The target is the archaeal UPF0145 protein AYL29_005720: MRNVIAVTSPGIPGYRVVEVLGIVTGSSVRTRGMGGRLMAGVEAMLGGRGEAYLMELEKARDEALRELLDKTARMGGNAVISVDFETTQILEGFVVVTVYGTAVKAVPE

The starting binder is an antibody Fv: VH: QVQLVQSGAEVKKPGASVKVSCKASGYNITEYQMHWVRQAPGQGLEWMGYINAENGNTKYNEKFRGKATMTSDTSASTAYMELSSLRSDDTAVYYCARLVTVGVGYMYWGQGTTVTVSS VL: DIVMTQSPSTLSASVGDRVTITCKASQDIYNYLAWYQQKPGKAPKLLISDATNLASGVPSRFSGSGSGTEFTLTISSLQPDDFATYFCQQLVSSPYTFGQGTKLEIK

Structure prediction before any mutation:
Amino acid sequence: MRNVIAVTSPGIPGYRVVEVLGIVTGSSVRTRGMGGRLMAGVEAMLGGRGEAYLMELEKARDEALRELLDKTARMGGNAVISVDFETTQILEGFVVVTVYGTAVKAVPE
Amino acid sequence: QVQLVQSGAEVKKPGASVKVSCKASGYNITEYQMHWVRQAPGQGLEWMGYINAENGNTKYNEKFRGKATMTSDTSASTAYMELSSLRSDDTAVYYCARLVTVGVGYMYWGQGTTVTVSS
Amino acid sequence: DIVMTQSPSTLSASVGDRVTITCKASQDIYNYLAWYQQKPGKAPKLLISDATNLASGVPSRFSGSGSGTEFTLTISSLQPDDFATYFCQQLVSSPYTFGQGTKLEIK
Repeated sequence: MRNVIAVTSPGIPGYRVVEVLGIVTGSSVRTRGMGGRLMAGVEAMLGGRGEAYLMELEKARDEALRELLDKTARMGGNAVISVDFETTQILEGFVVVTVYGTAVKAVPE
Repeated sequence: QVQLVQSGAEVKKPGASVKVSCKASGYNITEYQMHWVRQAPGQGLEWMGYINAENGNTKYNEKFRGKATMTSDTSASTAYMELSSLRSDDTAVYYCARLVTVGVGYMYWGQGTTVTVSS
Repeated sequence: DIVMTQSPSTLSASVGDRVTITCKASQDIYNYLAWYQQKPGKAPKLLISDATNLASGVPSRFSGSGSGTEFTLTISSLQPDDFATYFCQQLVSSPYTFGQGTKLEIK
């Protein structure tokens, strides 16, 4: 089975794009509710530096990226090029991490 | 359990149009492209194109550009293919199909819709 | 467009025979190849994905081999249910063309 490769560059060295499948996105929504608020409170009591929030953002990025890769595979693609992340705070207590890129089929040159 | 159920057979006159439907169940149609394949009587299989139901993006075999129009209705979990300006050589069975989860190949197929264009 | 050429076009065989069907691509398609079985009046059924991977629910007597431009579908011991038409398809680049088909008939 083929693994999907995601890169931030517009191409993959050693590979040629043979099919463009379209824009693909992945996203993860995090609430600052029970998990985020509680963890930040615990770190404040321990003199933390907001590491609970950074861990949640890392998890959100990983989840968004996995969704992007899964969608690309389901489109018949094996790579995503020009990948970029965007983190947006919307509404009270919600953080959205979005990843997007161009899903493609790529073959060795 | 993934299933693709197509609309029934159609008999049309030259110059008319027909819209074939493909209702998906057992998965969210926005997660996969829907492909269309035709088979003329006694002939092989011919790829026509696909639609991405999430965003409406299409890709057509150049031979069918202007002939076929692929659309979808996400709320009805249904993909459509409309054939315009029908000719006798448009007589065929039309299939919708969905890829395997990983890899290449169409794991799921509709039962086919026979379109007959009588001259 | 990538042309997929199957051989033979028609094959006569008996139950228990070992059968091979060949599919040639007009250019390198790597392993982006699928094999299908189709019986009269029915939709195609996926047998092999990615040139060699047996699809779920397909009997182990079916196997696929090859890469690049030449591919083979093998049925190790024919059963009565295997008399059908077989197609290959490349899925490396659009249009995703099929071979012309091989009709496997009972001898």

Binder residues carry H: or L: for the heavy or light chain, numbered sequentially along each, while target residues have no prefix. Every structure and binding effect here is inferred by computation, not observed in an experiment.

The site combines a helix bearing Lys71, Arg74 and Met75, strands bearing Glu19, Asn78 and Lys105 through Pro108, and Arg2 near the N-terminus. The heavy chain covers the helix, the light chain meets the strands and Arg2, and both reach Glu19. Each trial mutates the best design so far, the incumbent, and is judged against it.

Is predicted binding preserved, improved or reduced following H:Gly103Gln/L:Ser94Asn?

Prediction: Greatly reduced. L:Ser94 hydrogen-bonds to Glu19 through both backbone and side chain, while H:Gly103 grazes Arg2. Larger residues may fit poorly at either spot, but the variant has no reliable pose to show which.

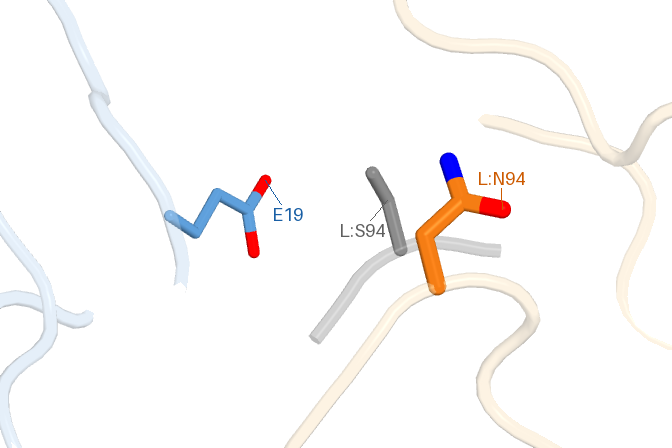
L:Ser94Asn beside Glu19, with the old side chain gray, the new one orange and the target's residues blue. Only one of the repeated predictions is pictured each time, with dashes for its possible hydrogen bonds; the text counts only contacts that most of the models share.

Is L:Tyr32Leu expected to leave the target bound more firmly than the incumbent does?

Prediction: No, far less firmly. This CDR-L1 tyrosine hydrogen-bonds to Asn78 and rests against Val107. Leucine lacks both the hydroxyl and the broad ring, which probably explains why no convincing complex emerges.

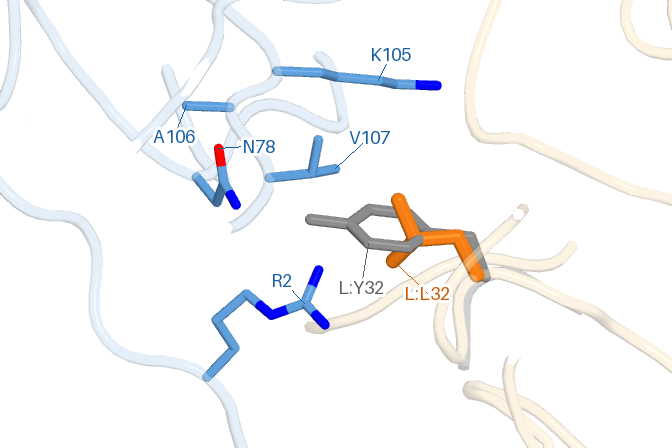
L:Tyr32Leu with Arg2, Asn78, Lys105 and Val107.

Does H:Glu54Asp/H:Lys59Ala give the target a stronger predicted partner?

Prediction: No, a much weaker one. These CDR-H2 residues form salt bridges, H:Glu54 with Lys71 and H:Lys59 with Glu19. Aspartate keeps its charge on a shorter arm, whereas alanine cannot form a bridge at all. That makes alanine the likelier culprit, though neither mutation is isolated.

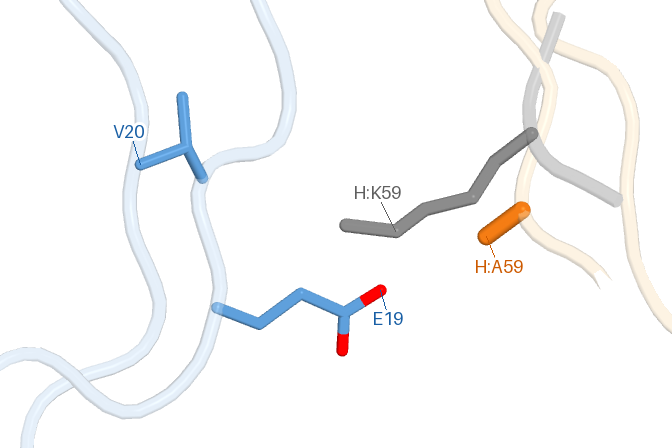
H:Lys59Ala with Glu19 and Val20.

Does H:Thr101Ile/H:Val102Leu/L:Tyr32Gln/L:Asn53Ser strengthen the binder's modelled hold?

Prediction: No, binding gets far weaker. In the incumbent, H:Thr101 skims Ala73 and Arg74, H:Val102 leans on Met1, and L:Asn53 makes no lasting contact. Losing the L:Tyr32 ring from Val107 is a plausible cause, although the bulkier CDR-H3 could also contribute.

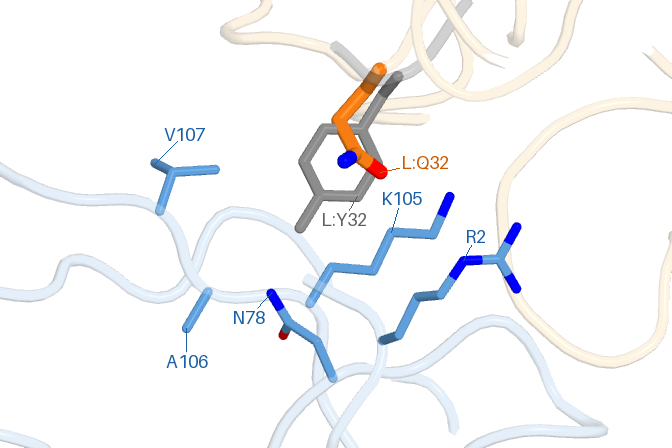
L:Tyr32Gln with Arg2, Asn78, Lys105 and Val107.

Following H:Glu54Gln/H:Lys59Arg, is computed binding preserved, improved or reduced?

Prediction: Sharply reduced. Glutamine removes the negative charge facing Lys71. Arginine stays positive, but its wide, flat tip may not meet Glu19 as lysine does. Either salt bridge could be the problem.

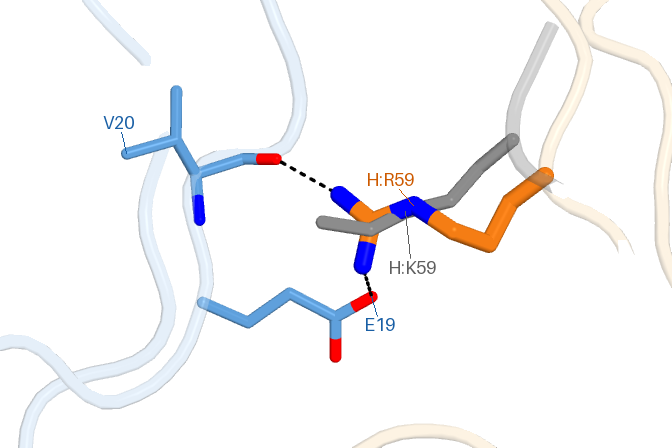
H:Lys59Arg with Glu19 and Val20.

Is the target expected to be held more firmly with L:Tyr96His?

Prediction: No, much less firmly. This CDR-L3 tyrosine lies against Glu19 and hydrogen-bonds to both Glu19 and Lys105. Histidine is also aromatic and polar, but it is shorter and may not reach those partners.

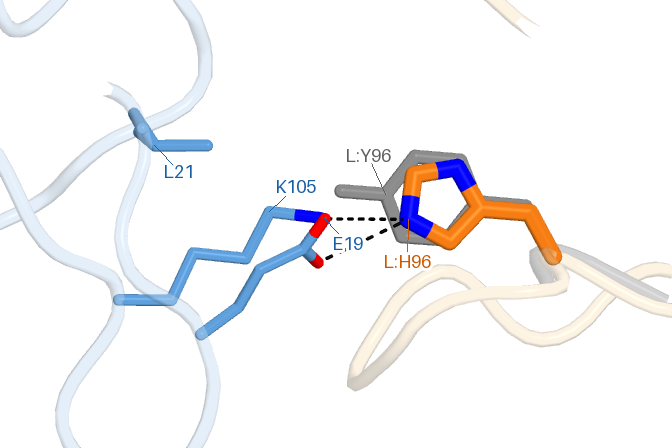
L:Tyr96His with Glu19, Leu21 and Lys105.

Does H:Glu31Tyr/H:Gln33Pro/H:Gly105Pro/L:Tyr32Leu make a stronger predicted partner?

Prediction: No, a far weaker one. Before mutation, H:Glu31 meets Arg74 through packing and a backbone hydrogen bond, H:Gln33 touches Met75, and H:Gly105 has no stable contact. L:Tyr32Leu already fares badly alone, so this result says little about its three companions.

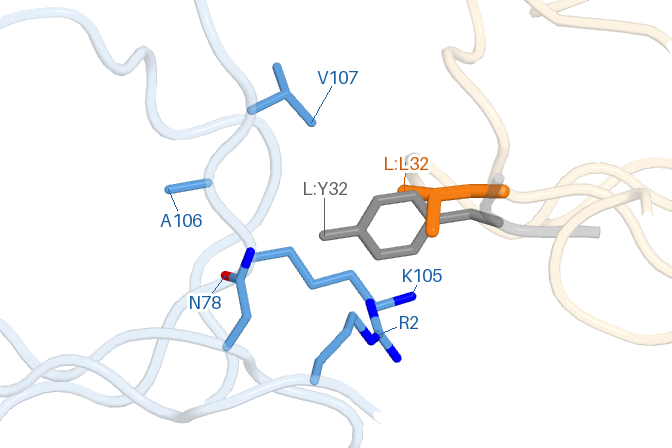
L:Tyr32Leu among Arg2, Asn78, Lys105 and Val107.

Does H:Gly103Val/L:Asn31Leu tighten the modelled grip?

Prediction: No, it loosens greatly. Both original residues only brush Arg2, so lost contacts hardly explain the drop. Both trials that replace H:Gly103 fare badly, hinting that CDR-H3 needs glycine's small size or flexibility, but each includes a second mutation.

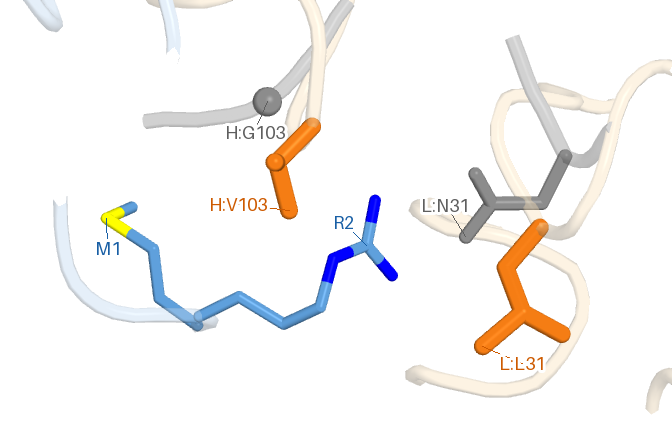
H:Gly103Val/L:Asn31Leu with Met1 and Arg2.

Is predicted binding preserved, improved or reduced by H:Gln33Pro alone?

Prediction: Improved, and this becomes the incumbent. Proline packs against Met75 as glutamine does, and its nonpolar ring may suit methionine better while stiffening CDR-H1. Elsewhere, H:Glu54 gains packing against Lys71, and L:Tyr96 loses its hydrogen bond to Lys105. A helpful mutation can evidently hide inside a losing combination.

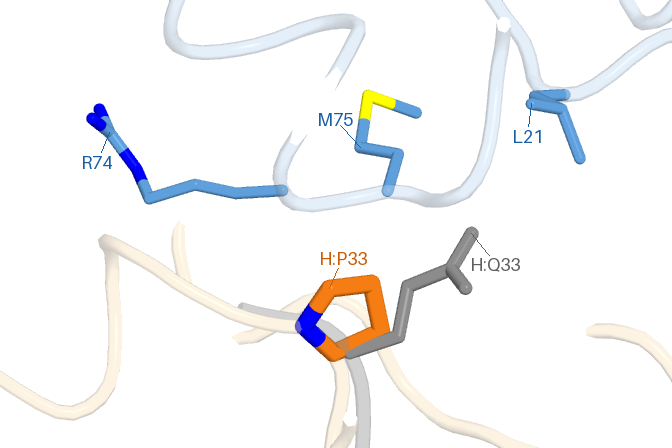
H:Gln33Pro with Leu21, Arg74 and Met75.

Should we expect H:Tyr32Glu/L:Tyr96Asn to leave the target more firmly bound?

Prediction: No, far less firmly. H:Tyr32 lies against Arg74, and L:Tyr96 still packs and hydrogen-bonds with Glu19. Glutamate could in principle pair with arginine, but any such attraction apparently fails to offset losing two aromatic rings.

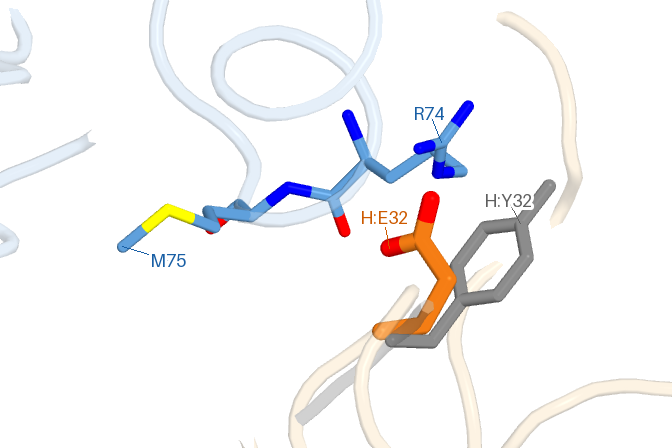
H:Tyr32Glu laid onto the earlier design's pose, with Arg74 and Met75.

Does the target get a stronger computed partner from H:Glu54Asp/L:Tyr96Leu?

Prediction: No, a much weaker one. The acid facing Lys71 is shortened, and leucine cannot supply tyrosine's hydrogen bond to Glu19. The earlier histidine result points toward L:Tyr96 as the cause, though there is no dependable pose to check.

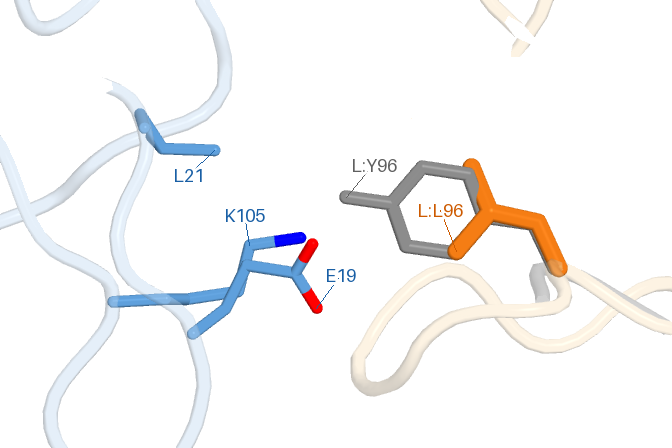
L:Tyr96Leu laid onto the earlier design's pose, with Glu19, Leu21 and Lys105.

Does L:Tyr30His/L:Asp50Leu strengthen the predicted hold?

Prediction: No, binding gets much weaker. L:Tyr30 covers Val107 and Pro108 and hydrogen-bonds to the Pro108 backbone, while L:Asp50 in CDR-L2 forms a salt bridge with Arg2. Histidine offers less reach and leucine has no charge, so both may contribute.

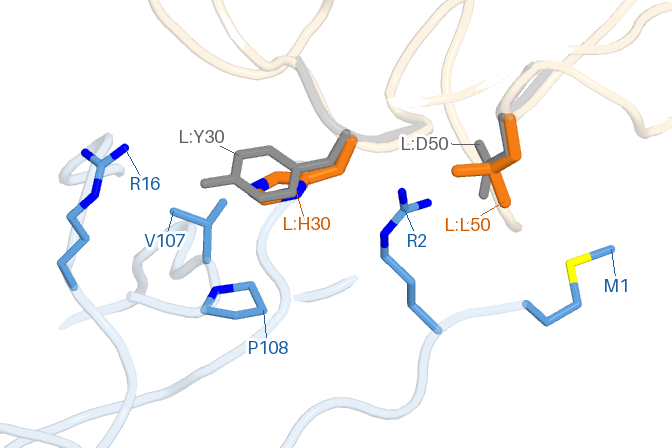
L:Tyr30His/L:Asp50Leu laid onto the earlier design's pose, with Arg2, Val107 and Pro108.

Is modelled binding preserved, improved or reduced after H:Asn55Arg/L:Val92Leu/L:Ser93Lys/L:Tyr96Phe?

Prediction: Greatly reduced. The first three positions make only glancing contacts, H:Asn55 with Ile23 and the light-chain pair around Val18 and Glu19. Phenylalanine keeps the L:Tyr96 ring but drops the hydroxyl that bonds to Glu19. That loss may matter, as may crowding from three larger side chains.

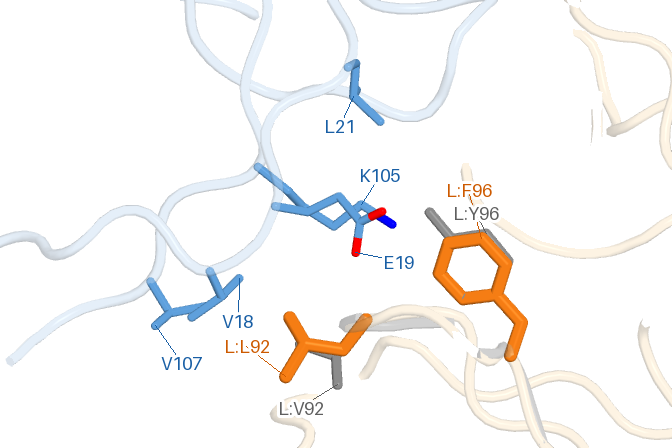
L:Val92Leu/L:Tyr96Phe laid onto the earlier design's pose, with Val18, Glu19, Lys105 and Val107.

Is H:Lys59Asp/L:Tyr30Gly expected to secure the target more firmly?

Prediction: No, far less firmly. H:Lys59 pairs with Glu19 and hydrogen-bonds to the Val20 backbone, so aspartate probably turns attraction into repulsion. Glycine, meanwhile, strips away the ring covering Val107 and Pro108. Either could account for the loss.

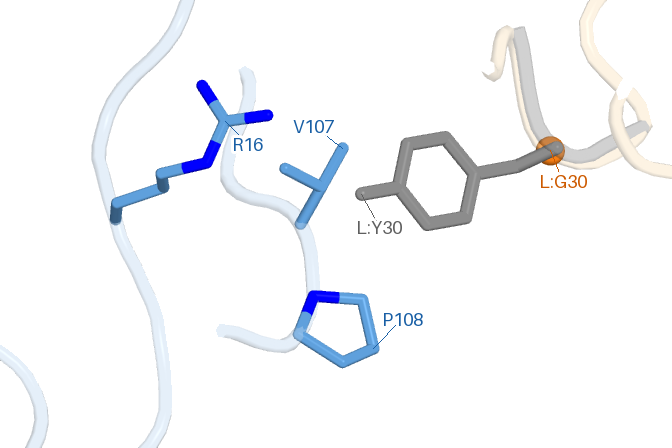
L:Tyr30Gly laid onto the earlier design's pose, with Arg16, Val107 and Pro108.

Does H:Val102Asp/L:Ser93Thr offer the target a stronger predicted partner?

Prediction: Yes, a stronger partner, and both mutations carry forward. H:Asp102 keeps valine's packing against Met1 and adds a hydrogen bond to its backbone. L:Thr93 turns a faint contact into a hydrogen bond to the Val18 backbone. Together these gains seem to outweigh the loss of a hydrogen bond and packing between L:Tyr32 and Arg2.

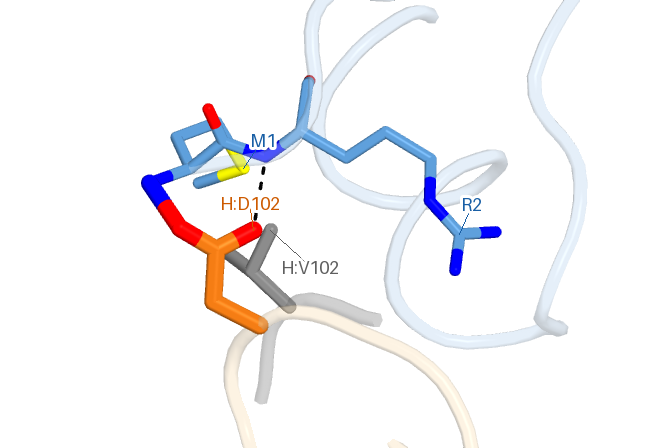
H:Val102Asp with Met1 and Arg2.

Does H:Glu54Asp/H:Thr101Ser/L:Asn31Thr/L:Asn53Ser strengthen the computed hold?

Prediction: Yes, it strengthens binding, and all four join the incumbent. L:Thr31 gains a hydrogen bond to Arg2, and L:Tyr32 recovers its own bond and packing there. H:Ser101 now brushes Ala73 and Arg74, while L:Ser53, like the asparagine it replaces, has no persistent contact. The shorter H:Asp54 loses its hold on Lys71, so better engagement of Arg2 plausibly pays for a missing salt bridge, though no single mutation can take the credit.

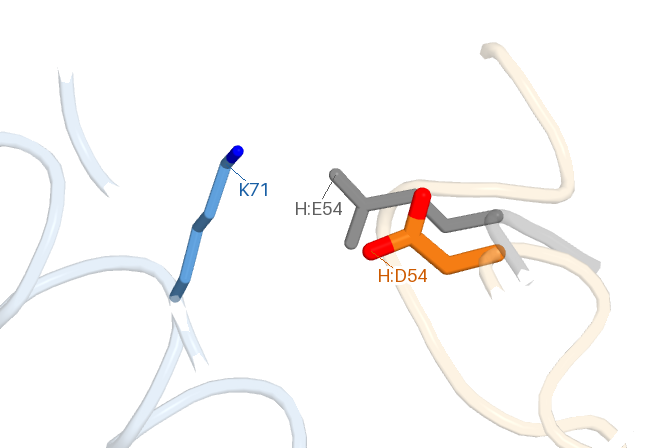
H:Glu54Asp with Lys71.

Is predicted binding preserved, improved or reduced following H:Asn57Val/H:Thr58Ile?

Prediction: Improved, and both are kept. H:Val57 grazes Leu21 as well as Gly22, which asparagine already brushes, and neither residue at H:58 makes steady contact. The clearer changes are nearby: H:Asp54 forms a salt bridge with Lys71, and H:Asn55 hydrogen-bonds to the Leu21 backbone. The two branched, nonpolar residues may act indirectly by settling CDR-H2 into a better shape.

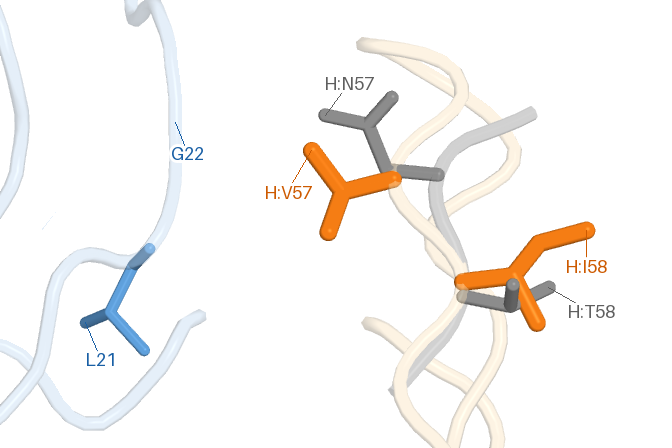
H:Asn57Val/H:Thr58Ile with Leu21 and Gly22.

This last incumbent is the best design overall, with a confidently modelled interface and far better predicted binding than the start: VH: QVQLVQSGAEVKKPGASVKVSCKASGYNITEYPMHWVRQAPGQGLEWMGYINADNGVIKYNEKFRGKATMTSDTSASTAYMELSSLRSDDTAVYYCARLVSDGVGYMYWGQGTTVTVSS VL: DIVMTQSPSTLSASVGDRVTITCKASQDIYTYLAWYQQKPGKAPKLLISDATSLASGVPSRFSGSGSGTEFTLTISSLQPDDFATYFCQQLVTSPYTFGQGTKLEIK

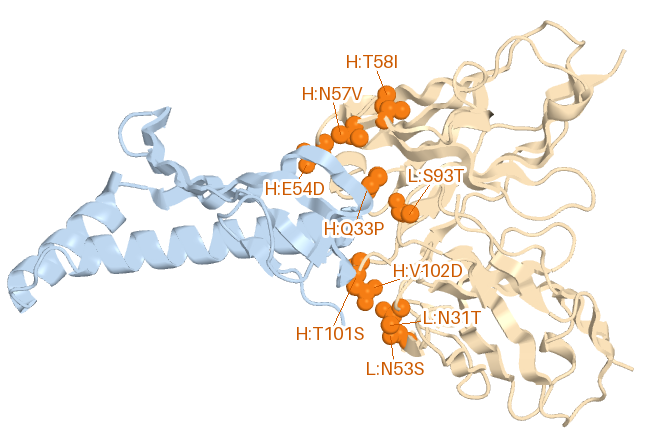
The whole final complex, with the target pale blue, the binder pale orange and side chains that differ from the start as orange spheres.

So what does this target want? Along the strands, the predictions favor surrounding Glu19 with a positive charge at H:Lys59 and small hydroxyl-bearing residues at L:Thr93 and L:Ser94. They also favor hydrogen bonds to the target's backbone: L:Thr93 to Val18, H:Lys59 to Val20, and H:Asn55 to Leu21 and Ile23. Tyrosines provide both packing and hydrogen bonds, with L:Tyr30 over Val107 and Pro108 and L:Tyr32 among Arg2, Asn78 and Lys105.

On the helix, the favored arrangement is an aromatic ring at H:Tyr32 against Arg74, a compact nonpolar H:Pro33 against Met75, and an acid at H:54 for Lys71, perhaps supported by H:Val57 and H:Ile58. Arg2 takes another acid, L:Asp50. H:Asp102 and L:Thr31 arrive in winning combinations, but their hydrogen bonds are not among the final model's main contacts, so their roles are less certain.

The predictions argue most directly against replacing L:Tyr32 or L:Tyr96, where single mutations are very costly, even though L:Tyr96 is not prominent in the final interface. With less certainty, because the mutations come in groups, they also disfavor removing the charges at H:54, H:59 or L:50, shrinking the other interface tyrosines, and enlarging H:Gly103 or L:Ser94.